The target was a DUF4893 domain-containing protein from Alphaproteobacteria.

Target sequence: MSALLAISLVAATAPAPSPLFAAFKAACFDLKTSDGESAFDKVAPAAKAAGWTEVAEADADPRIAGIVAKGREAMREEEPDAQVSGQVFRHSFDGRTAWLVTSRFVAKEGYWGDGCRAYDLDLPAAPPREEIDGWVGSAPTGVQASGTATKRLWEPWQKGVSLEITYVPRDHPLGTSYGIQGLVLVSQSIGGF

Starting nanobody, numbered sequentially along the chain: QVQLVESGGGLVQPGGSLRLSCAASGFNFDDYRMNWVRQPPGKGLEWVSGIIGELSWITYADSVEGRFTIIRDNDKKMVYLQMTSLKTEDTAVYYCARENVYFSVRRLGGFNVEGQGTQVTVSS

In silico complex, binder last:
Amino acid sequence: MSALLAISLVAATAPAPSPLFAAFKAACFDLKTSDGESAFDKVAPAAKAAGWTEVAEADADPRIAGIVAKGREAMREEEPDAQVSGQVFRHSFDGRTAWLVTSRFVAKEGYWGDGCRAYDLDLPAAPPREEIDGWVGSAPTGVQASGTATKRLWEPWQKGVSLEITYVPRDHPLGTSYGIQGLVLVSQSIGGF
Amino acid sequence: QVQLVESGGGLVQPGGSLRLSCAASGFNFDDYRMNWVRQPPGKGLEWVSGIIGELSWITYADSVEGRFTIIRDNDKKMVYLQMTSLKTEDTAVYYCARENVYFSVRRLGGFNVEGQGTQVTVSS
Repeated sequence: MSALLAISLVAATAPAPSPLFAAFKAACFDLKTSDGESAFDKVAPAAKAAGWTEVAEADADPRIAGIVAKGREAMREEEPDAQVSGQVFRHSFDGRTAWLVTSRFVAKEGYWGDGCRAYDLDLPAAPPREEIDGWVGSAPTGVQASGTATKRLWEPWQKGVSLEITYVPRDHPLGTSYGIQGLVLVSQSIGGF
Repeated sequence: QVQLVESGGGLVQPGGSLRLSCAASGFNFDDYRMNWVRQPPGKGLEWVSGIIGELSWITYADSVEGRFTIIRDNDKKMVYLQMTSLKTEDTAVYYCARENVYFSVRRLGGFNVEGQGTQVTVSS
């Protein structure tokens, strides 16, 4: 007697809006284990396996180096005694360089925060929202807009991990005032408290 | 020393108005998203509104949109919440909270409350 069971339709995400999305997910989706512990130590190996190449911060695009420096400054201001680490990676898609920035923060008290951020600073137009939401596989839990700049949030993207997808068009005040422009994908996780 | 000092709360009747203030010091104010969060009696913190820059990115919770206005003055290091058409469910302690534009580990459902807050009571 052959027990031929058809595999039930498995929930599958739609194709990524661009290769950057898939490369981001490969590095940044699994920030937290099923028991709620940090999986940050898996991020760099996963990024390299997905084609990201580590670079020294000084060799990154000056806009990326500026963002990283500001983030480090913020960490020192908020938690002077925290252990702080992170890496910068680059990749190439459609003739543009994309950047991945990872960060880890461990407070003296033991709580921690992990971040995984991809940037395509020169992307000329936002991907269609339907392609973004289809790829994530669910509607965002929050949507924000400021003129033509948009942000879509999933809290959670998966248990204990958030996702934020932002597009800031050229000449928007966020870009001119903060250096944040183009497409930005962010996952974050916290724990240890 | 980071300080966020909230003021302007009080007792008001339904339909009334209040303007809350948040005076900030001890950090690079311009690099922070500033938020109003509130804690209703016996409940956890609830996000109300947020602002990046003076006009760059302004957002509201659905429950307050159209009634509340967030305002920011970078020169004075102040954030305001103009509240109108107040309802009894707006009764809460209101706090301002900061989130660095370039780095934050508080995004997952938490805000770090750093001030004492200001009480808003809406009651007939």

All structures and binding effects described here were predicted by computation, not measured.

The first trial made T59L just after the binder's CDR2, where T59 rested against target Q144. In this variant, predicted recognition of the target was poorer than in the starting design, which remained the reference. The leucine reached target Q144 and A145, but binder W57 lost its contact with Q144, so the larger side chain may have crowded its neighbour.

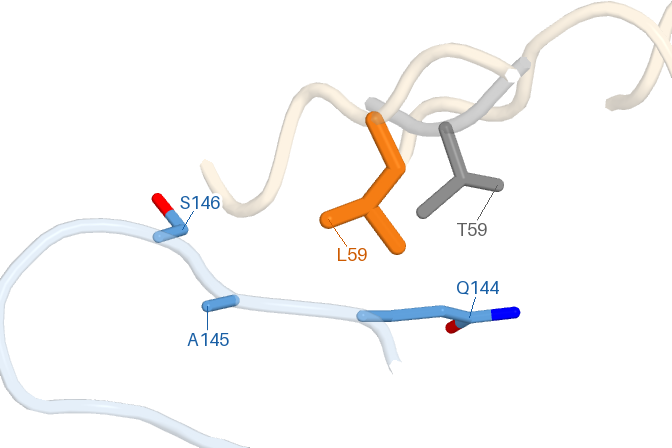
T59L beside target Q144, A145 and S146, with the old side chain in gray, the new one in orange and target residues in blue. The close-ups each come from a single predicted structure, whose polar contacts are dashed; the text follows the consensus of the predictions, so the two can differ.

R33L replaced a CDR1 arginine that sat near the like charge of target K151. The computed call was no real difference, and the mutation was not kept. The leucine made no lasting target contact, which suggested that relieving this repulsion was worth little by itself.

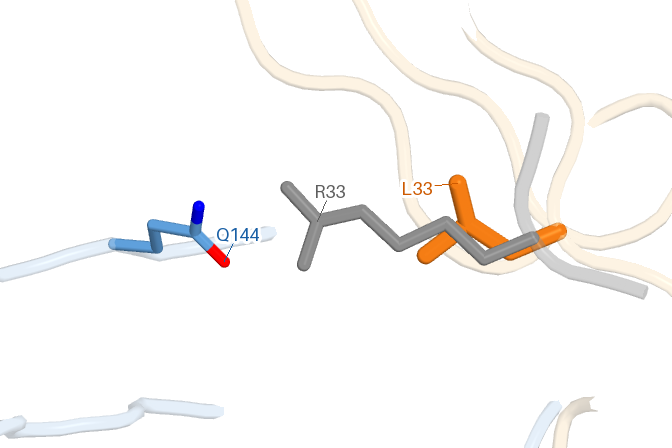
R33L with target Q144.

Y32V+Y102N replaced two binder tyrosines. Y32 in CDR1 hydrogen-bonded to target E77, while Y102 in CDR3 lay against target I67, K70 and Y178. One would expect this variant to bind far more weakly than the reference. It could not be placed reliably on the target. Losing two aromatic surfaces was a plausible cause, though their effects could not be separated.

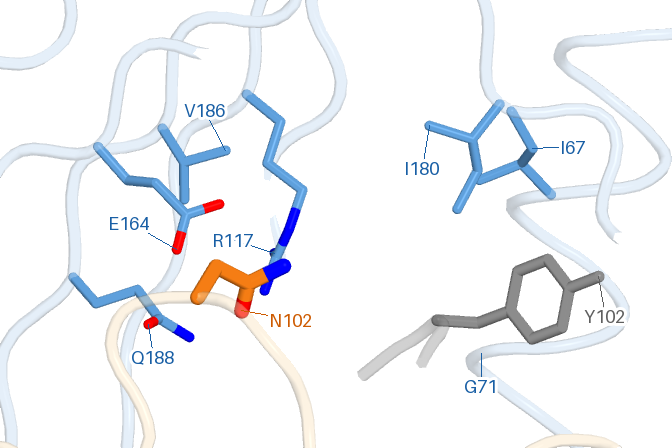
Y102N laid onto the reference pose, with target I67, G71, R117 and I180.

W57Q changed a CDR2 tryptophan that spread across the target's strand residues Q144, S146, A149, T150, K151 and T166, and reached helical L174. Due to W57Q, the predicted interaction was severely undermined. No dependable binding arrangement emerged, probably because a small, polar glutamine could not cover the surface that the indole ring had.

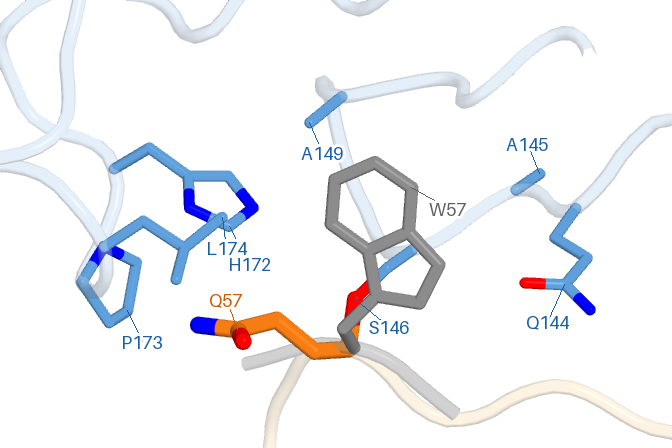
W57Q among target Q144, S146, A149 and L174.

F27Y added a hydroxyl to a CDR1 residue that only grazed target E77. Modelling suggested essentially unchanged binding, and the starting design stayed the reference. The tyrosine remained just as peripheral, which probably explained its small effect, although binder L108 lost contact with target I190.

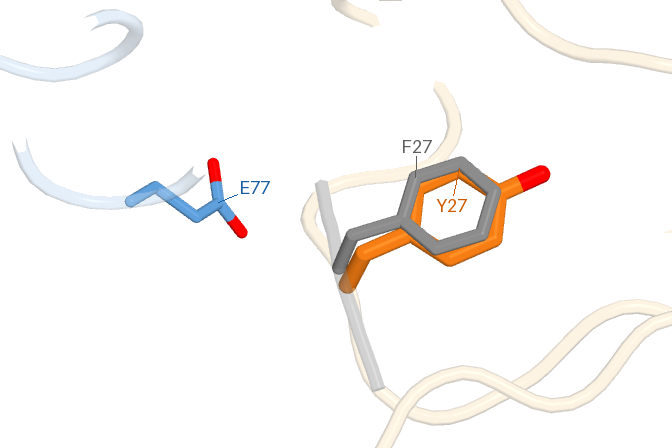
F27Y near target E77.

V105F enlarged a CDR3 valine that touched the target's F105 and G113. In this variant, predicted recognition improved, and it became the reference. The new ring kept both contacts and added target M75 and D114, apparently covering more of a partly hydrophobic patch than valine could.

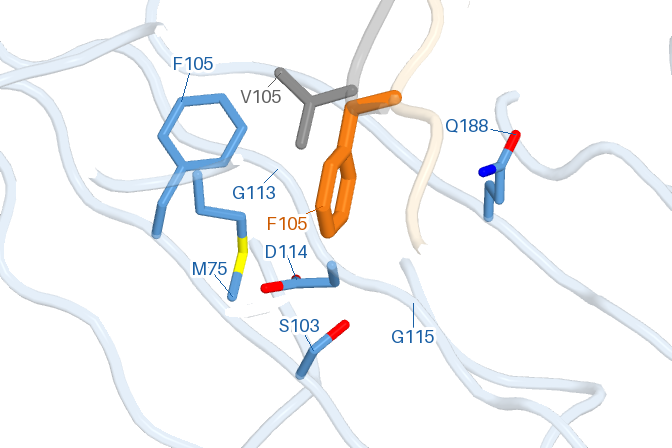
Binder V105F with target M75, F105, G113 and D114.

Y102W exchanged the aromatic ring that lay against target I67, K70 and Y178. This variant would be expected to bind much more weakly than the reference. The tryptophan touched the same residues, and binder W57 gained a hydrogen bond to target Q144, but binder D31 lost its salt bridge to target K70. The bulkier ring may have disturbed the lysine's position.

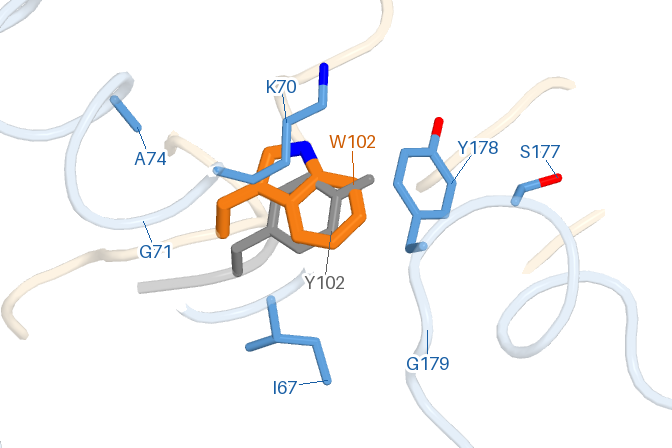
Y102W with target I67, K70 and Y178.

In N28G+Y102H, the CDR1 asparagine had hydrogen-bonded to target E73, and the tyrosine had touched target I67, K70 and Y178. The call on predicted binding was far worse. Binder G28 made a backbone hydrogen bond to target E77, while H102 kept target K70 and Y178 but lost I67. The smaller, more polar ring may have fitted poorly, although the glycine could also have contributed.

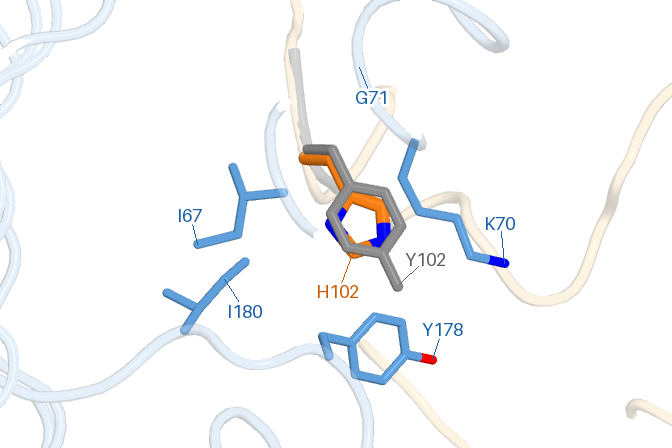
Y102H with target I67, K70 and Y178.

I52L moved the branch point of a CDR2 side chain nestled against target L174 and Y178. Due to this mutation, the modelled interaction was weakened. The leucine kept both partners, and contacts appeared elsewhere, including a salt bridge from binder R98 to target E78. The contacts therefore did not explain the result.

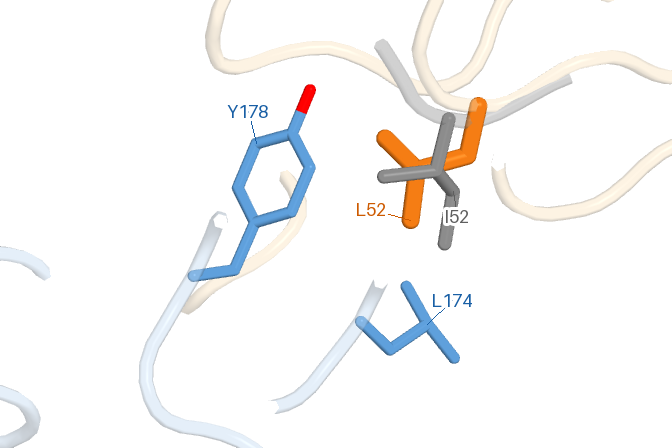
I52L beside target L174 and Y178.

F105D+G109F altered two CDR3 positions. Binder F105 covered target M75, F105, G113 and D114, whereas binder G109 had no consistent partner. Modelling suggested much poorer binding than for the reference. Neither new residue held a target contact, and the binder shifted its pose. Aspartate probably suited this partly hydrophobic patch near target E79 badly, but replacing the glycine may also have distorted the loop.

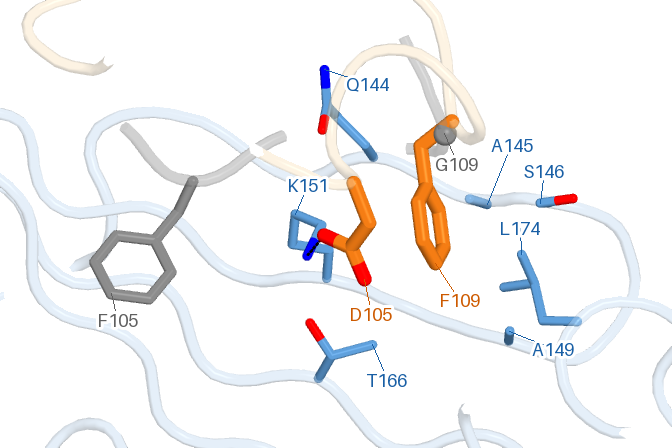
F105D+G109F with the old binder laid onto the new pose, showing target Q144, S146, K151 and L174.

L55P+F103T changed a CDR2 leucine with no regular target contact and a CDR3 ring lodged among target G71, M75, V101, S103 and R117. In this variant, predicted recognition was far poorer than in the reference. The proline also stayed off the target, and the threonine retained only G71. Emptying the space between the target's helix and strands was a likely cause, though proline's backbone restriction could not be excluded.

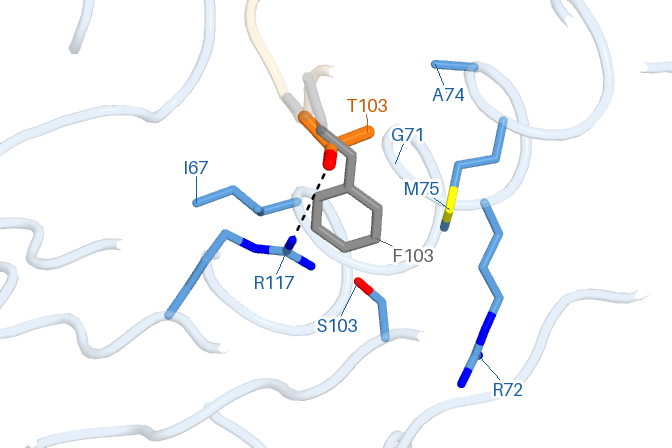
Binder F103T with target G71, M75, S103 and R117.

Y32F removed the hydroxyl from a CDR1 tyrosine that, in the current reference, touched and hydrogen-bonded to target E78. The computed call was better binding, and Y32F joined V105F in the reference. The phenylalanine lay along target A74, E77 and E78. Hydrogen bonds also appeared from binder G53, W57 and R98 to target Y178, Q144 and E77, respectively. Without a hydroxyl to satisfy, the ring may have settled more closely against the helix.

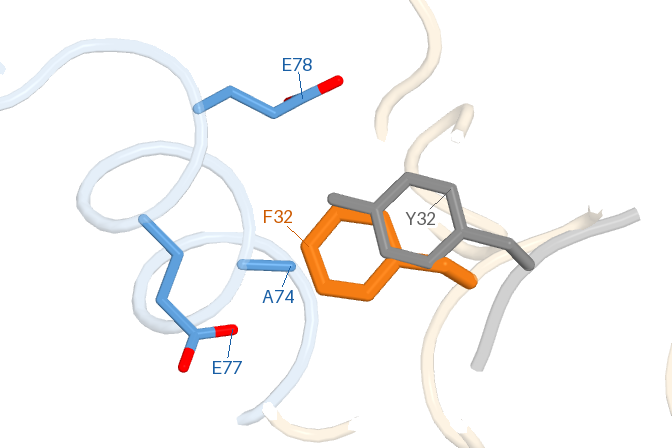
Y32F beside target A74, E77 and E78.

S56I+F105R changed a CDR2 serine touching target P173 and the CDR3 ring then covering target M75, S103, F105 and G113 through G115. One would expect this variant to bind more tightly than the reference, and both mutations were carried forward. The isoleucine contacted target P173, L174 and Y178, and its backbone hydrogen-bonded to target S146. The arginine kept contact with target F105 and formed a salt bridge to target E79. Binder G53 lost its hydrogen bond, and binder R33 no longer sat near target K151. Added hydrophobic contact and the new charge pair could each have helped, but neither mutation was tested alone.

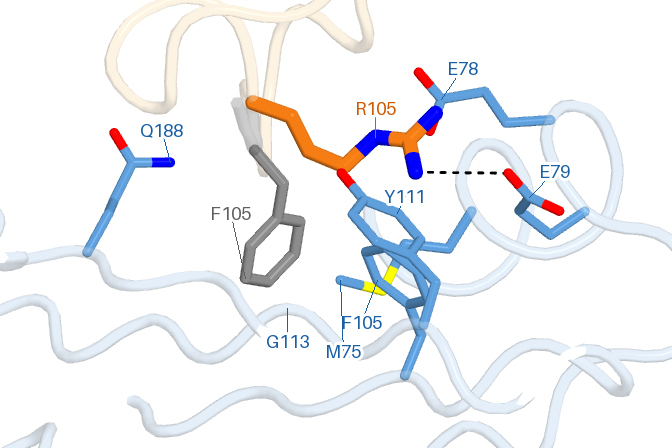
Binder F105R with target M75, E78, E79 and F105.

I56L reshaped the CDR2 side chain resting on target P173, L174 and Y178. Due to I56L, the predicted interaction was greatly undermined. The leucine kept the backbone hydrogen bond to target S146 and touched P173 and Y178, but lost L174. Isoleucine's branch close to the backbone seemed to fit this surface in a way that hydrophobicity alone did not ensure.

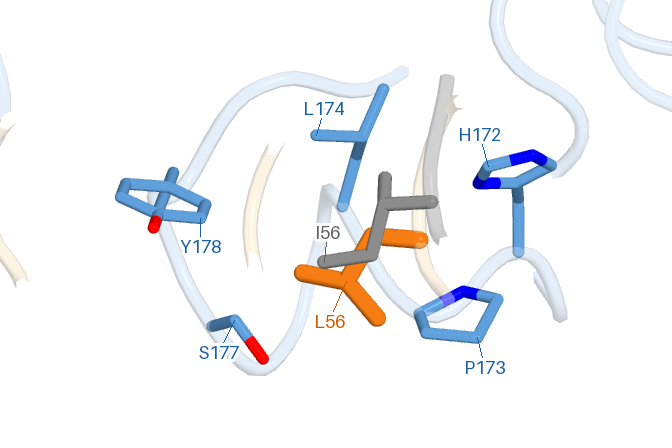
I56L beside target P173, L174 and Y178.

F32Y+S104D changed the ring lying along target A74, E77 and E78, and a CDR3 serine whose backbone hydrogen-bonded to target Q188. Modelling suggested much poorer binding than for the reference. The tyrosine traded packing for hydrogen bonds to target E77 and E78, and binder N28, R98 and N100 each lost a hydrogen bond to that helix. The aspartate kept the backbone bond but sat near the like charge of target E164. The earlier Y32F result implicated the tyrosine, and charge repulsion may have added to the cost.

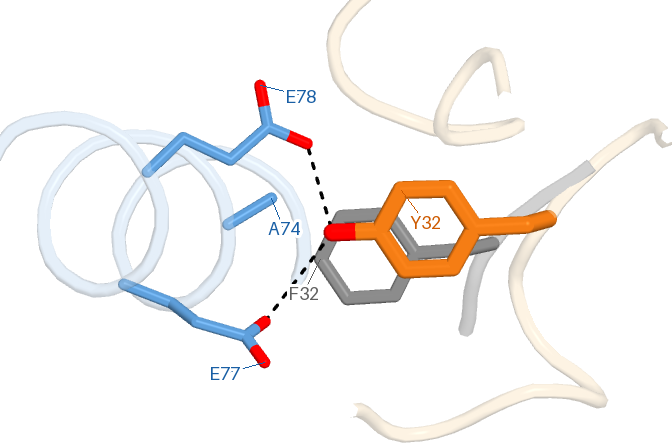
F32Y beside target A74, E77 and E78.

V101L lengthened a binder CDR3 residue that leaned on target Y178. In this variant, predicted recognition was poorer than in the reference. The leucine still touched Y178, and binder Y102 gained contacts with target R117 and I180, so the contacts offered no clear reason for the decline.

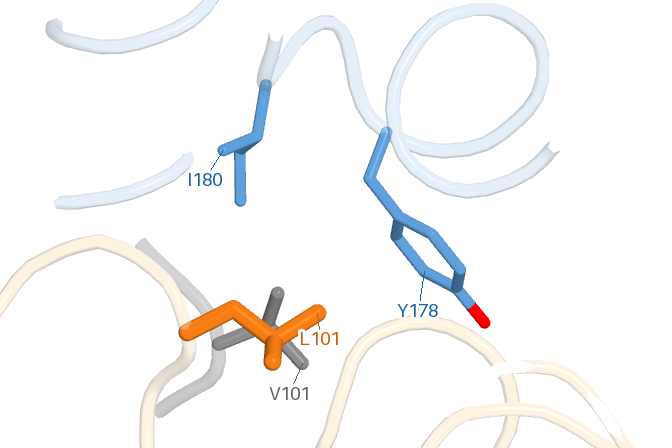
Binder V101L with target Y178 and I180.

The best design overall carried Y32F+S56I+V105R relative to the start. It was predicted to bind far better than the starting nanobody, and its interface was modelled with confidence.

Final sequence: QVQLVESGGGLVQPGGSLRLSCAASGFNFDDFRMNWVRQPPGKGLEWVSGIIGELIWITYADSVEGRFTIIRDNDKKMVYLQMTSLKTEDTAVYYCARENVYFSRRRLGGFNVEGQGTQVTVSS

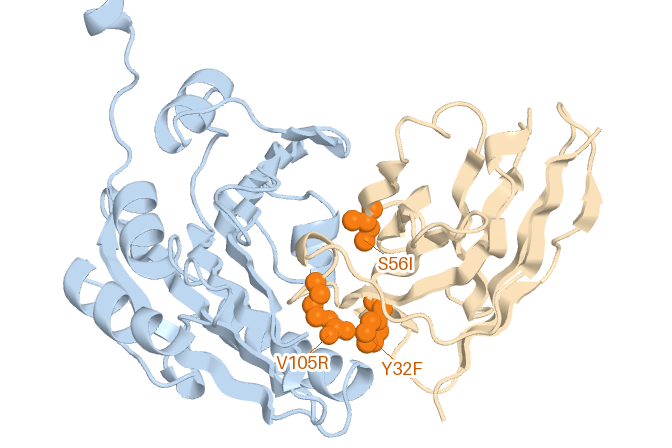
The whole final complex, with the target in pale blue, the binder in pale orange and the side chains that differ from the start as orange spheres.

The predictions favored a binder that laid aromatic side chains across the target's strands and helices. Binder W57 covered the strands around target Q144 to K151, Y102 sat among target I67, K70 and Y178, and F32 suited the helix at target A74 to E78 better than tyrosine did. Binder F103 filled the space near target M75 and R117, though it was only changed as part of a pair. Around target L174 and Y178, the preference was for beta-branched hydrophobic residues, namely binder I52, I56 and V101. Binder position 105 did well with a large side chain touching target F105, either phenylalanine or, alongside I56, an arginine reaching target E79. The mutations tried at binder positions 27 and 33 mattered little.

The predictions disfavored leucine at binder positions 52, 56, 59 and 101, small polar replacements for the central aromatics, and tryptophan at 102. With less certainty, since both came from paired mutations, they also argued against aspartate at binder positions 104 and 105, near the target's E164 and E79.